The target was the ubiquitin-like-specific protease ESD4 isoform X1 from Lolium perenne, or possibly one domain of it.

Target sequence: MAMQIFLPLNRGLHWYAAVIIPEERDIQILNSIPSMEPGDELQHTLEGIAAYLRMAEETLKEVSKSHKWPDYDVHLWNRTTIKNLPKQKDQSSCGLFVLLFIQYWTGKKLSKKNYTERCRHL

Starting nanobody, numbered sequentially rather than by an antibody scheme: QVKLEESGGGLVQAGGSLRLSCAASGRTSSIYAMGWFRQTPGKERELVAAISIRYGSTHYADSVKGRFTISRDNAKSTVYLQMNSLKPEDTAVYYCAALEGGYRWDYWGPGTQVTVSS

Computed backbone of the complex, before any changes:
Amino acid sequence: MAMQIFLPLNRGLHWYAAVIIPEERDIQILNSIPSMEPGDELQHTLEGIAAYLRMAEETLKEVSKSHKWPDYDVHLWNRTTIKNLPKQKDQSSCGLFVLLFIQYWTGKKLSKKNYTERCRHL
Amino acid sequence: QVKLEESGGGLVQAGGSLRLSCAASGRTSSIYAMGWFRQTPGKERELVAAISIRYGSTHYADSVKGRFTISRDNAKSTVYLQMNSLKPEDTAVYYCAALEGGYRWDYWGPGTQVTVSS
């Protein structure tokens, strides 16, 4: 199973998710309103994470024989906007969509298990 | 808003060196990172090297580590890619790119051809 780190992020009044995928050196963007794109908050968060990982580097090497990070330069990794996601029809449900993304995102698609039923309650 | 222009590409013998330059002009104050991508026909662009403007930290693709060096001239908003020990598989169009606005690599140069003969 590939490691995924979910970052719930906010730009103004809109929530979206970024997913750090260390094995791919990729940042996936899961956004229920595509026209409301991420802004500076994404880069600032990734720069903070990169700084934190570098600060913790010695500890990470000591406690893990097989750490899963190919490098700590998450702020310079590629960004992939994920298409074909459920789209929000209102202006207020983005937080719930982020929670559904976190619960059902598999790295390549949303699991079809129960997410259709959960989206109906939005 | 931001204009990027590459130079320094060309034909070089395997084992040789080239230095690429990318000059950024326009509203460069919001650029978070600059980098080099390369592309061969029929394939997607791949990140080769990048440098953070705020932190100066660098990142390299595994295939170029130890051979390529990215650097920046702070006074001129210019980024360089020193390419040493070139191999035929380094042959590609090299694109300079800028990460502006925090979201994606939004600005791209027109590209410069690098050809490494065996």

The structures you will hear about were modeled, and every effect on binding is a prediction, not a measurement.

The first step was Y103E, in the binder's CDR3 loop. Tyr103 lay against the target's Ile29, Glu37 and Pro38 and hydrogen-bonded to Thr81. In the Y103E variant, predicted recognition of the target was far poorer than in the parent sequence, our best design so far. No reliable binding pose emerged. Glutamate probably suited this spot badly, removing a broad ring and bringing negative charge close to Glu37.

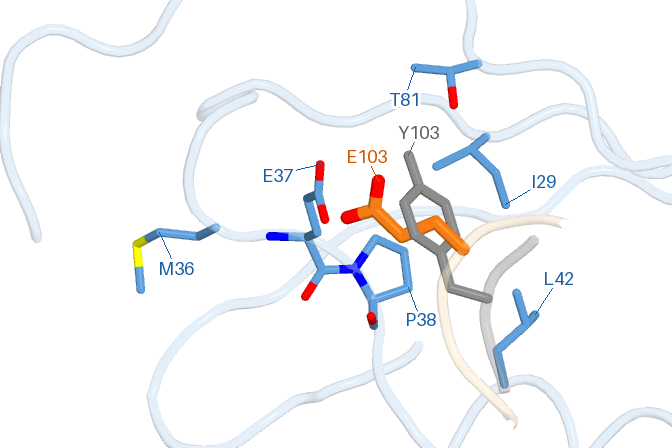
Y103E laid onto the parent's pose near the target's Ile29, Glu37 and Pro38, with the old side chain in gray, the new one in orange and target residues in blue. Here and below, any dashes link polar atoms that lie close in one sampled model; a bond that most other predictions lack is treated as absent in the text.

Still from the starting sequence came R54L/Y103L/R104K. Besides replacing Tyr103, this changed two arginines that formed salt bridges, Arg54 in CDR2 with the target's Glu47 and Arg104 in CDR3 with its Glu37. According to the prediction, the combination made the binder much worse at holding the target, and its placement was uncertain. Losing a charge pair and a ring could both have mattered, but we could not divide the blame.

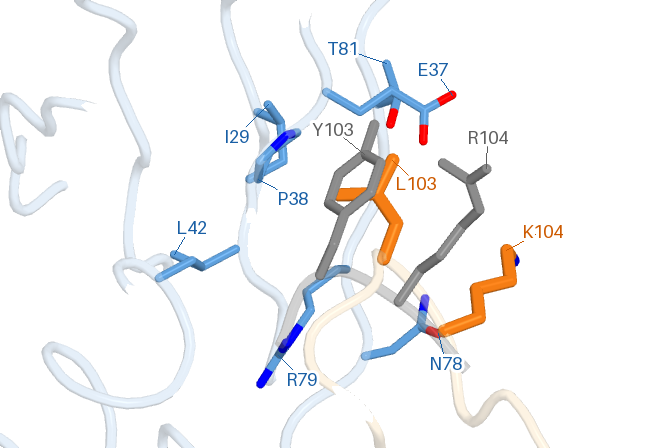
Y103L and R104K, with the target's Ile29, Glu37, Pro38 and Thr81.

Next was S57N in CDR2, where the serine hydrogen-bonded to the target's His75. Computed affinity after S57N fell sharply, with no trustworthy pose. Asparagine can form hydrogen bonds too, but its longer side chain may not have fitted a spacing that suited a small hydroxyl.

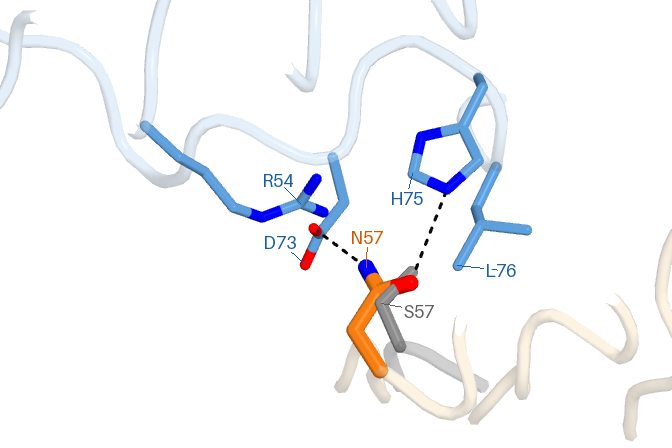
S57N, with the target's Asp73, His75 and Leu76.

The step Y55K/L99I/Y103R changed Tyr103 along with two other packing residues. Tyr55 in CDR2 rested on the target's Glu47, and Leu99 in CDR3 on its Arg79. Modeled binding was far weaker, and the binder had no well-defined position. You might expect positive charges to be welcome near Glu47 and Glu37, but any such attraction apparently failed to make up for disturbing the packing. No single substitution could be held responsible.

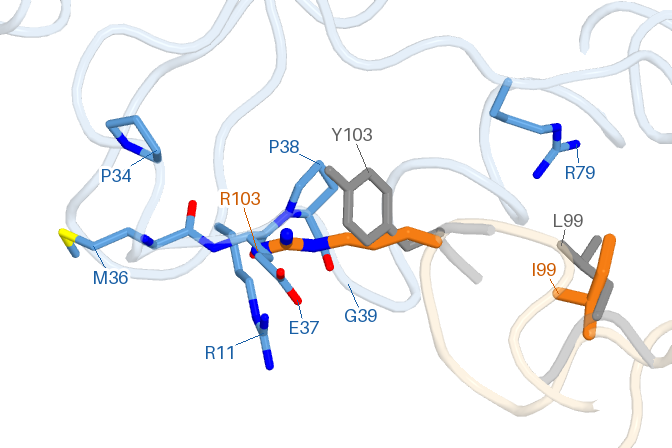
Y103R and L99I laid onto the parent's pose, with the target's Glu37, Pro38 and Arg79.

R104E reversed the charge of the binder residue paired with the target's Glu37. The binder ended up with much worse predicted binding and no dependable pose. The likely trouble was repulsion, since two carboxylates would now face each other.

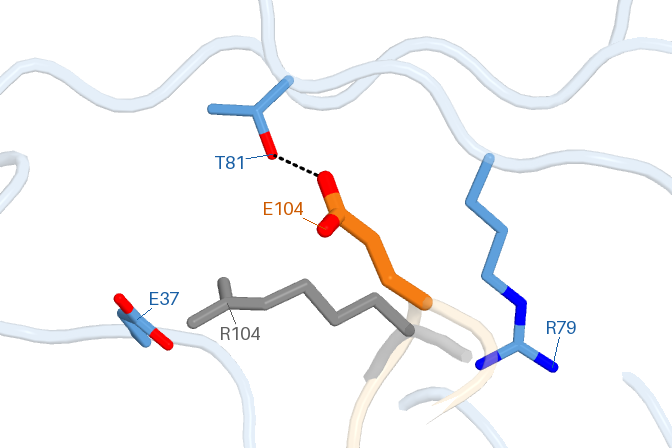
R104E, with the target's Glu37, Arg79 and Thr81.

Then Y103L was tried alone, replacing the ring that sat on the target's Ile29, Glu37 and Pro38. Predicted recognition was poorer than in the parent sequence, though the drop was less severe than with glutamate. The pose remained uncertain. Leucine kept the hydrophobic character, but it probably could not cover the patch as a flat ring did.

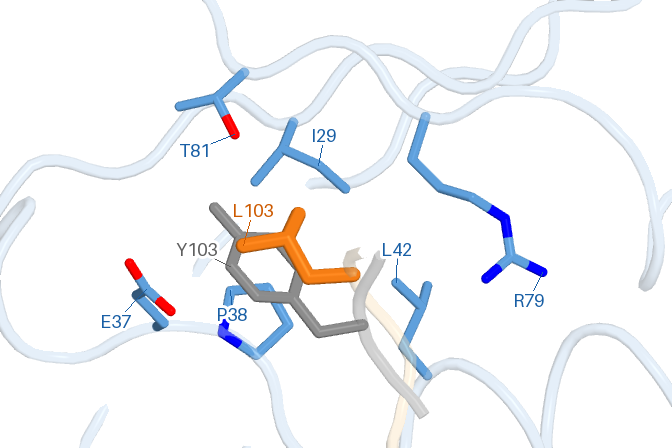
Y103L, with the target's Ile29, Glu37, Pro38 and Leu42.

Y103F removed only the hydroxyl, the group that bonded to the target's Thr81. According to the prediction, this made the binder better at holding the target, and the variant became the parent sequence. Phe103 kept the packing on Ile29, Glu37 and Pro38 and also reached the target's Tyr16 and Leu42. Without a hydroxyl to satisfy, the ring presumably settled further into this largely hydrophobic patch.

The rest of the interface adjusted as well. The binder's framework Leu47 came against the target's Trp77, and the backbone of binder Gly102 bonded to the target's Arg79. The target's Asp40 lost its packing with binder Tyr32 and its backbone bond with binder Gly101.

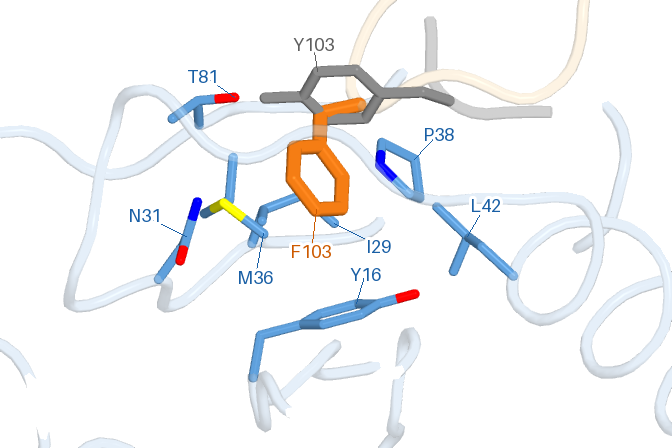
Y103F, with the target's Tyr16, Ile29, Pro38, Leu42 and Thr81.

With Phe103 in place, L99V shortened the side chain that leaned on the target's Arg79. Predicted affinity after L99V was greatly reduced, and no convincing pose was found. In this parent, valine may have been too short to preserve that support.

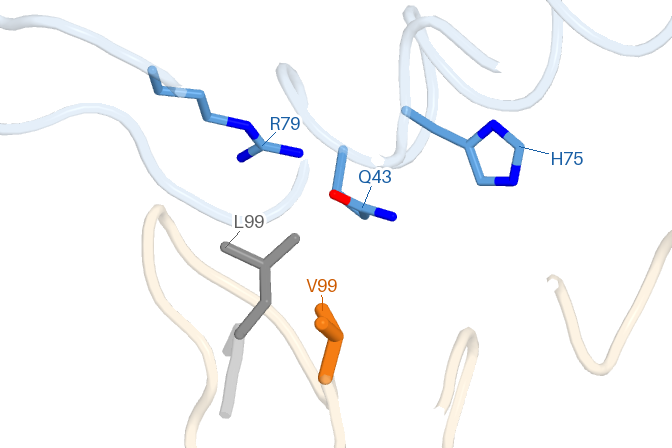
L99V, with the target's Gln43, His75 and Arg79.

E100W changed a CDR3 glutamate that had no consistent contact with the target. Computed binding afterward was much weaker, with the docking unresolved. The contacts did not explain this, although a bulky tryptophan might have altered the shape of the loop.

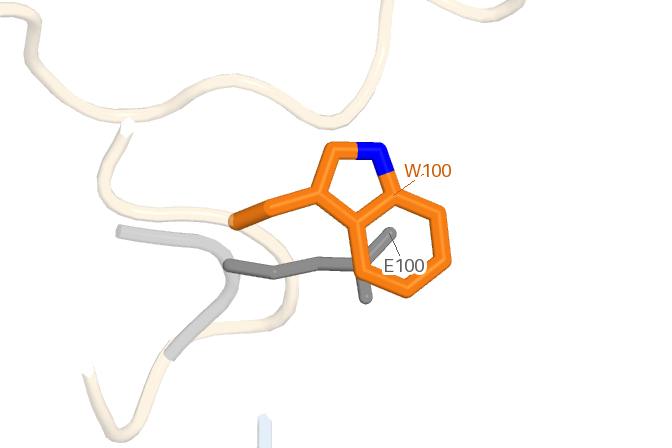
E100W, with no target residue close enough to be drawn.

L99S put a small polar residue in place of the leucine resting on the target's Arg79. In the model, the binder ended up binding far worse and could not be placed with confidence. Serine offered little nonpolar surface, so it plausibly left that part of the interface unsupported.

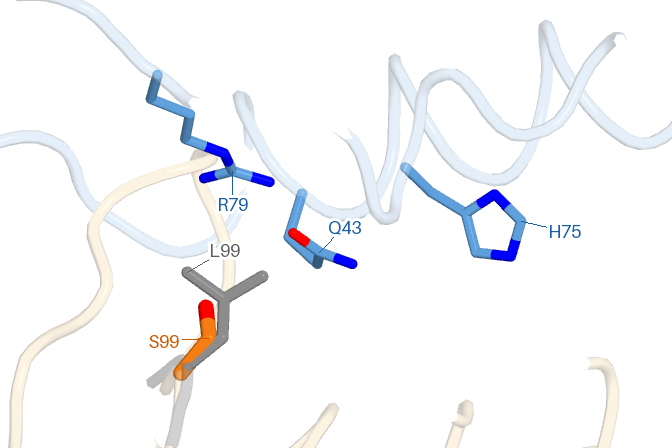
L99S laid onto the parent's pose, with the target's Gln43, His75 and Arg79.

G101Y added a large ring to CDR3 at a glycine that only grazed the target's Pro38, Gly39, Leu42, Gln43 and Arg79. Predicted recognition was far poorer than in the parent sequence, and no pose was reliable. Those light contacts may have marked a tight passage with no room for a ring, or the loop may have needed glycine's backbone freedom.

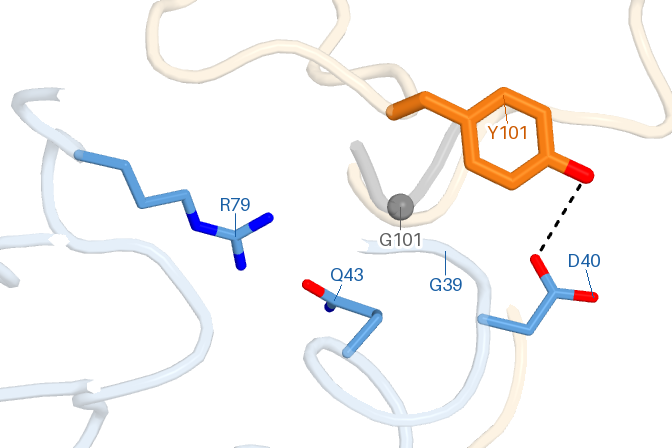
G101Y, with the target's Gly39, Asp40, Gln43 and Arg79.

The next step was I53L/L99V/W105Y. Ile53 in CDR2 had no lasting target contact, Leu99 rested on the target's Arg79, and Trp105 in CDR3 just brushed its Leu76, Trp77 and Asn78. The prediction made this binder better at holding the target, and all three substitutions entered the parent sequence.

Tyr105 now hydrogen-bonded to the backbone of the target's Leu76. Val99 lay only lightly against Gln43 and Arg79, while Leu53 still made no steady contact. The binder's framework Phe37 gained packing on the target's Asn78, and binder Arg54 on its Glu47. Notice that L99V alone had been very costly, so its effect evidently depended on its companions. The new tyrosine bond was an appealing explanation, but neither W105Y nor I53L was tested separately.

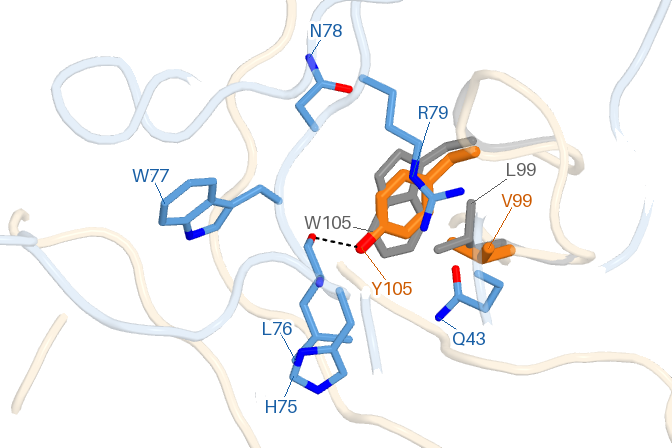
W105Y and L99V, with the target's Gln43, Leu76, Trp77, Asn78 and Arg79.

From that parent, S52T added a methyl group to a CDR2 serine in slight contact with the target's His75 and Leu76. Expected affinity dropped steeply, and the pose became uncertain. Such light contacts gave no clear explanation, though a branched side chain may have crowded the loop.

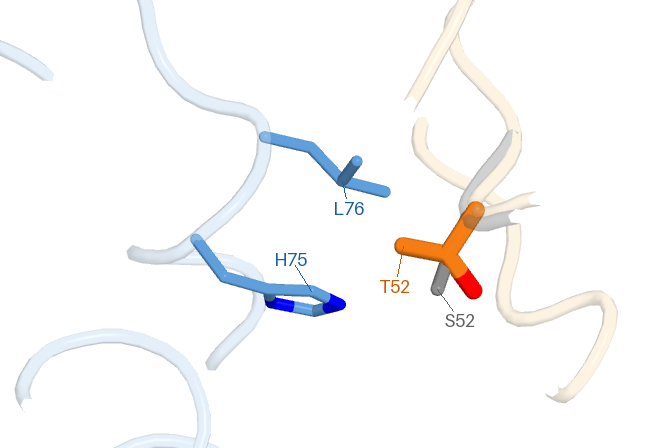
S52T laid onto the parent's pose, with the target's His75 and Leu76.

F103Y restored the hydroxyl to the ring nestled among the target's Tyr16, Ile29, Glu37, Pro38 and Leu42. Predicted binding was far weaker, without a credible pose. We had now seen phenylalanine preferred to tyrosine in two backgrounds, which suggested that a polar tip cost more here than a bond to Thr81 could repay.

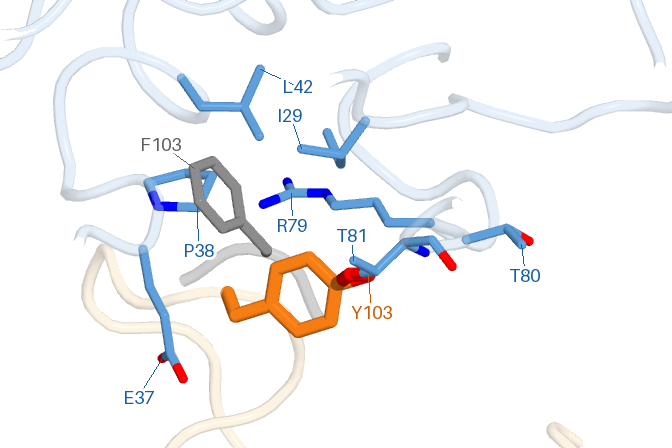
F103Y, with the target's Ile29, Pro38, Leu42 and Thr81.

G102A changed the CDR3 glycine whose backbone bonded to the target's Arg79. The binder ended up with far worse computed binding and no settled placement. Even a methyl group may have been too much where the backbone approached the target so closely, or alanine may have resisted the turn that the loop required.

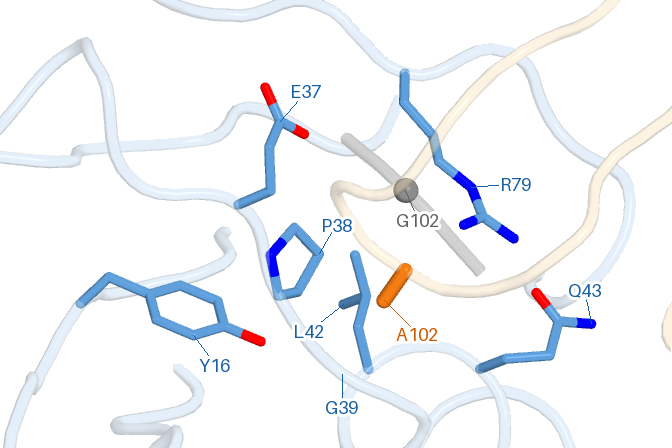
G102A laid onto the parent's pose, with the target's Pro38, Gly39, Gln43 and Arg79.

R104G removed the binder side chain that formed the salt bridge with the target's Glu37. In this variant, predicted recognition was improved over the parent sequence, and the substitution was kept. Gly104 only skimmed the target's Arg79, but the loop around it found new partners. The backbones of binder Gly101 and Gly102 both bonded to the target's Arg11, and Gly101 also bonded to the backbone of target Gly39. In exchange, Gly102 gave up Arg79, and Phe103 moved off Glu37 and Pro38.

Added flexibility probably allowed the loop to sit more favorably. The salt bridge was therefore dispensable in this background, which suggests that R104E had suffered from something beyond its loss, such as the added negative charge.

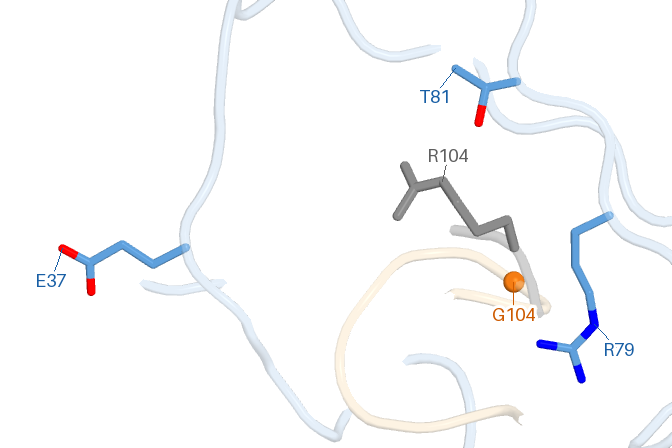
R104G, with the target's Glu37, Arg79 and Thr81.

That gave us the best design overall, I53L/L99V/Y103F/R104G/W105Y, with a confidently modeled interface and far better predicted binding than the starting nanobody.

Its sequence was: QVKLEESGGGLVQAGGSLRLSCAASGRTSSIYAMGWFRQTPGKERELVAAISLRYGSTHYADSVKGRFTISRDNAKSTVYLQMNSLKPEDTAVYYCAAVEGGFGYDYWGPGTQVTVSS

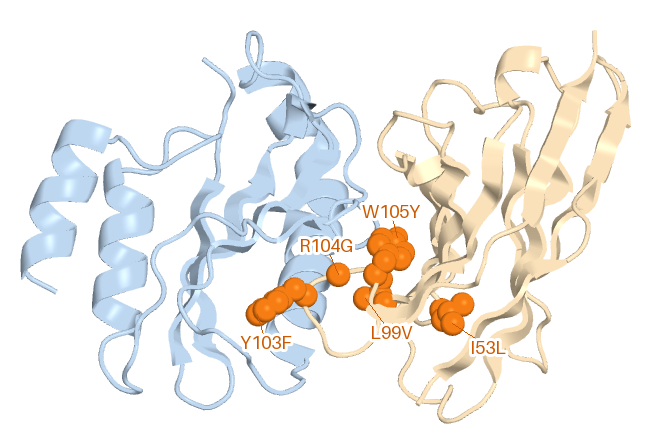
The whole final complex, with the target in pale blue, the binder in pale orange and the side chains that differ from the start as orange spheres.

So what did this target want? The predictions favored a nonpolar aromatic ring at binder position 103, where phenylalanine finished against the target's Arg11, Tyr16, Ile29, Asn31 and Met36. Around it they favored glycines at 101, 102 and 104, with the first two offering backbone bonds to the target. Tyr105, bonded to the backbone of target Leu76, and Val99, finally packed on target Gln43, were favored as a set with Leu53.

In CDR2, the predictions favored small serines at 52 and 57, beside the target's His75. Other contacts persisted without being tested individually. The binder's Tyr32 bonded to the target's Asp40 and His44, its Arg54 and Tyr55 engaged Glu47, and its Asp62 paired with Arg25. Binder His59 bonded to target Asp73 and joined binder Phe37, Leu47 and Ala50 in covering the target's stretch from Leu76 to Asn78.

As for what to avoid in the binder, the predictions argued against glutamate, leucine or tyrosine at 103, an acid at 104 and serine at 99. They also disfavored extra bulk at 52, 57, 100, 101 and 102, where even a small addition could carry a large predicted cost.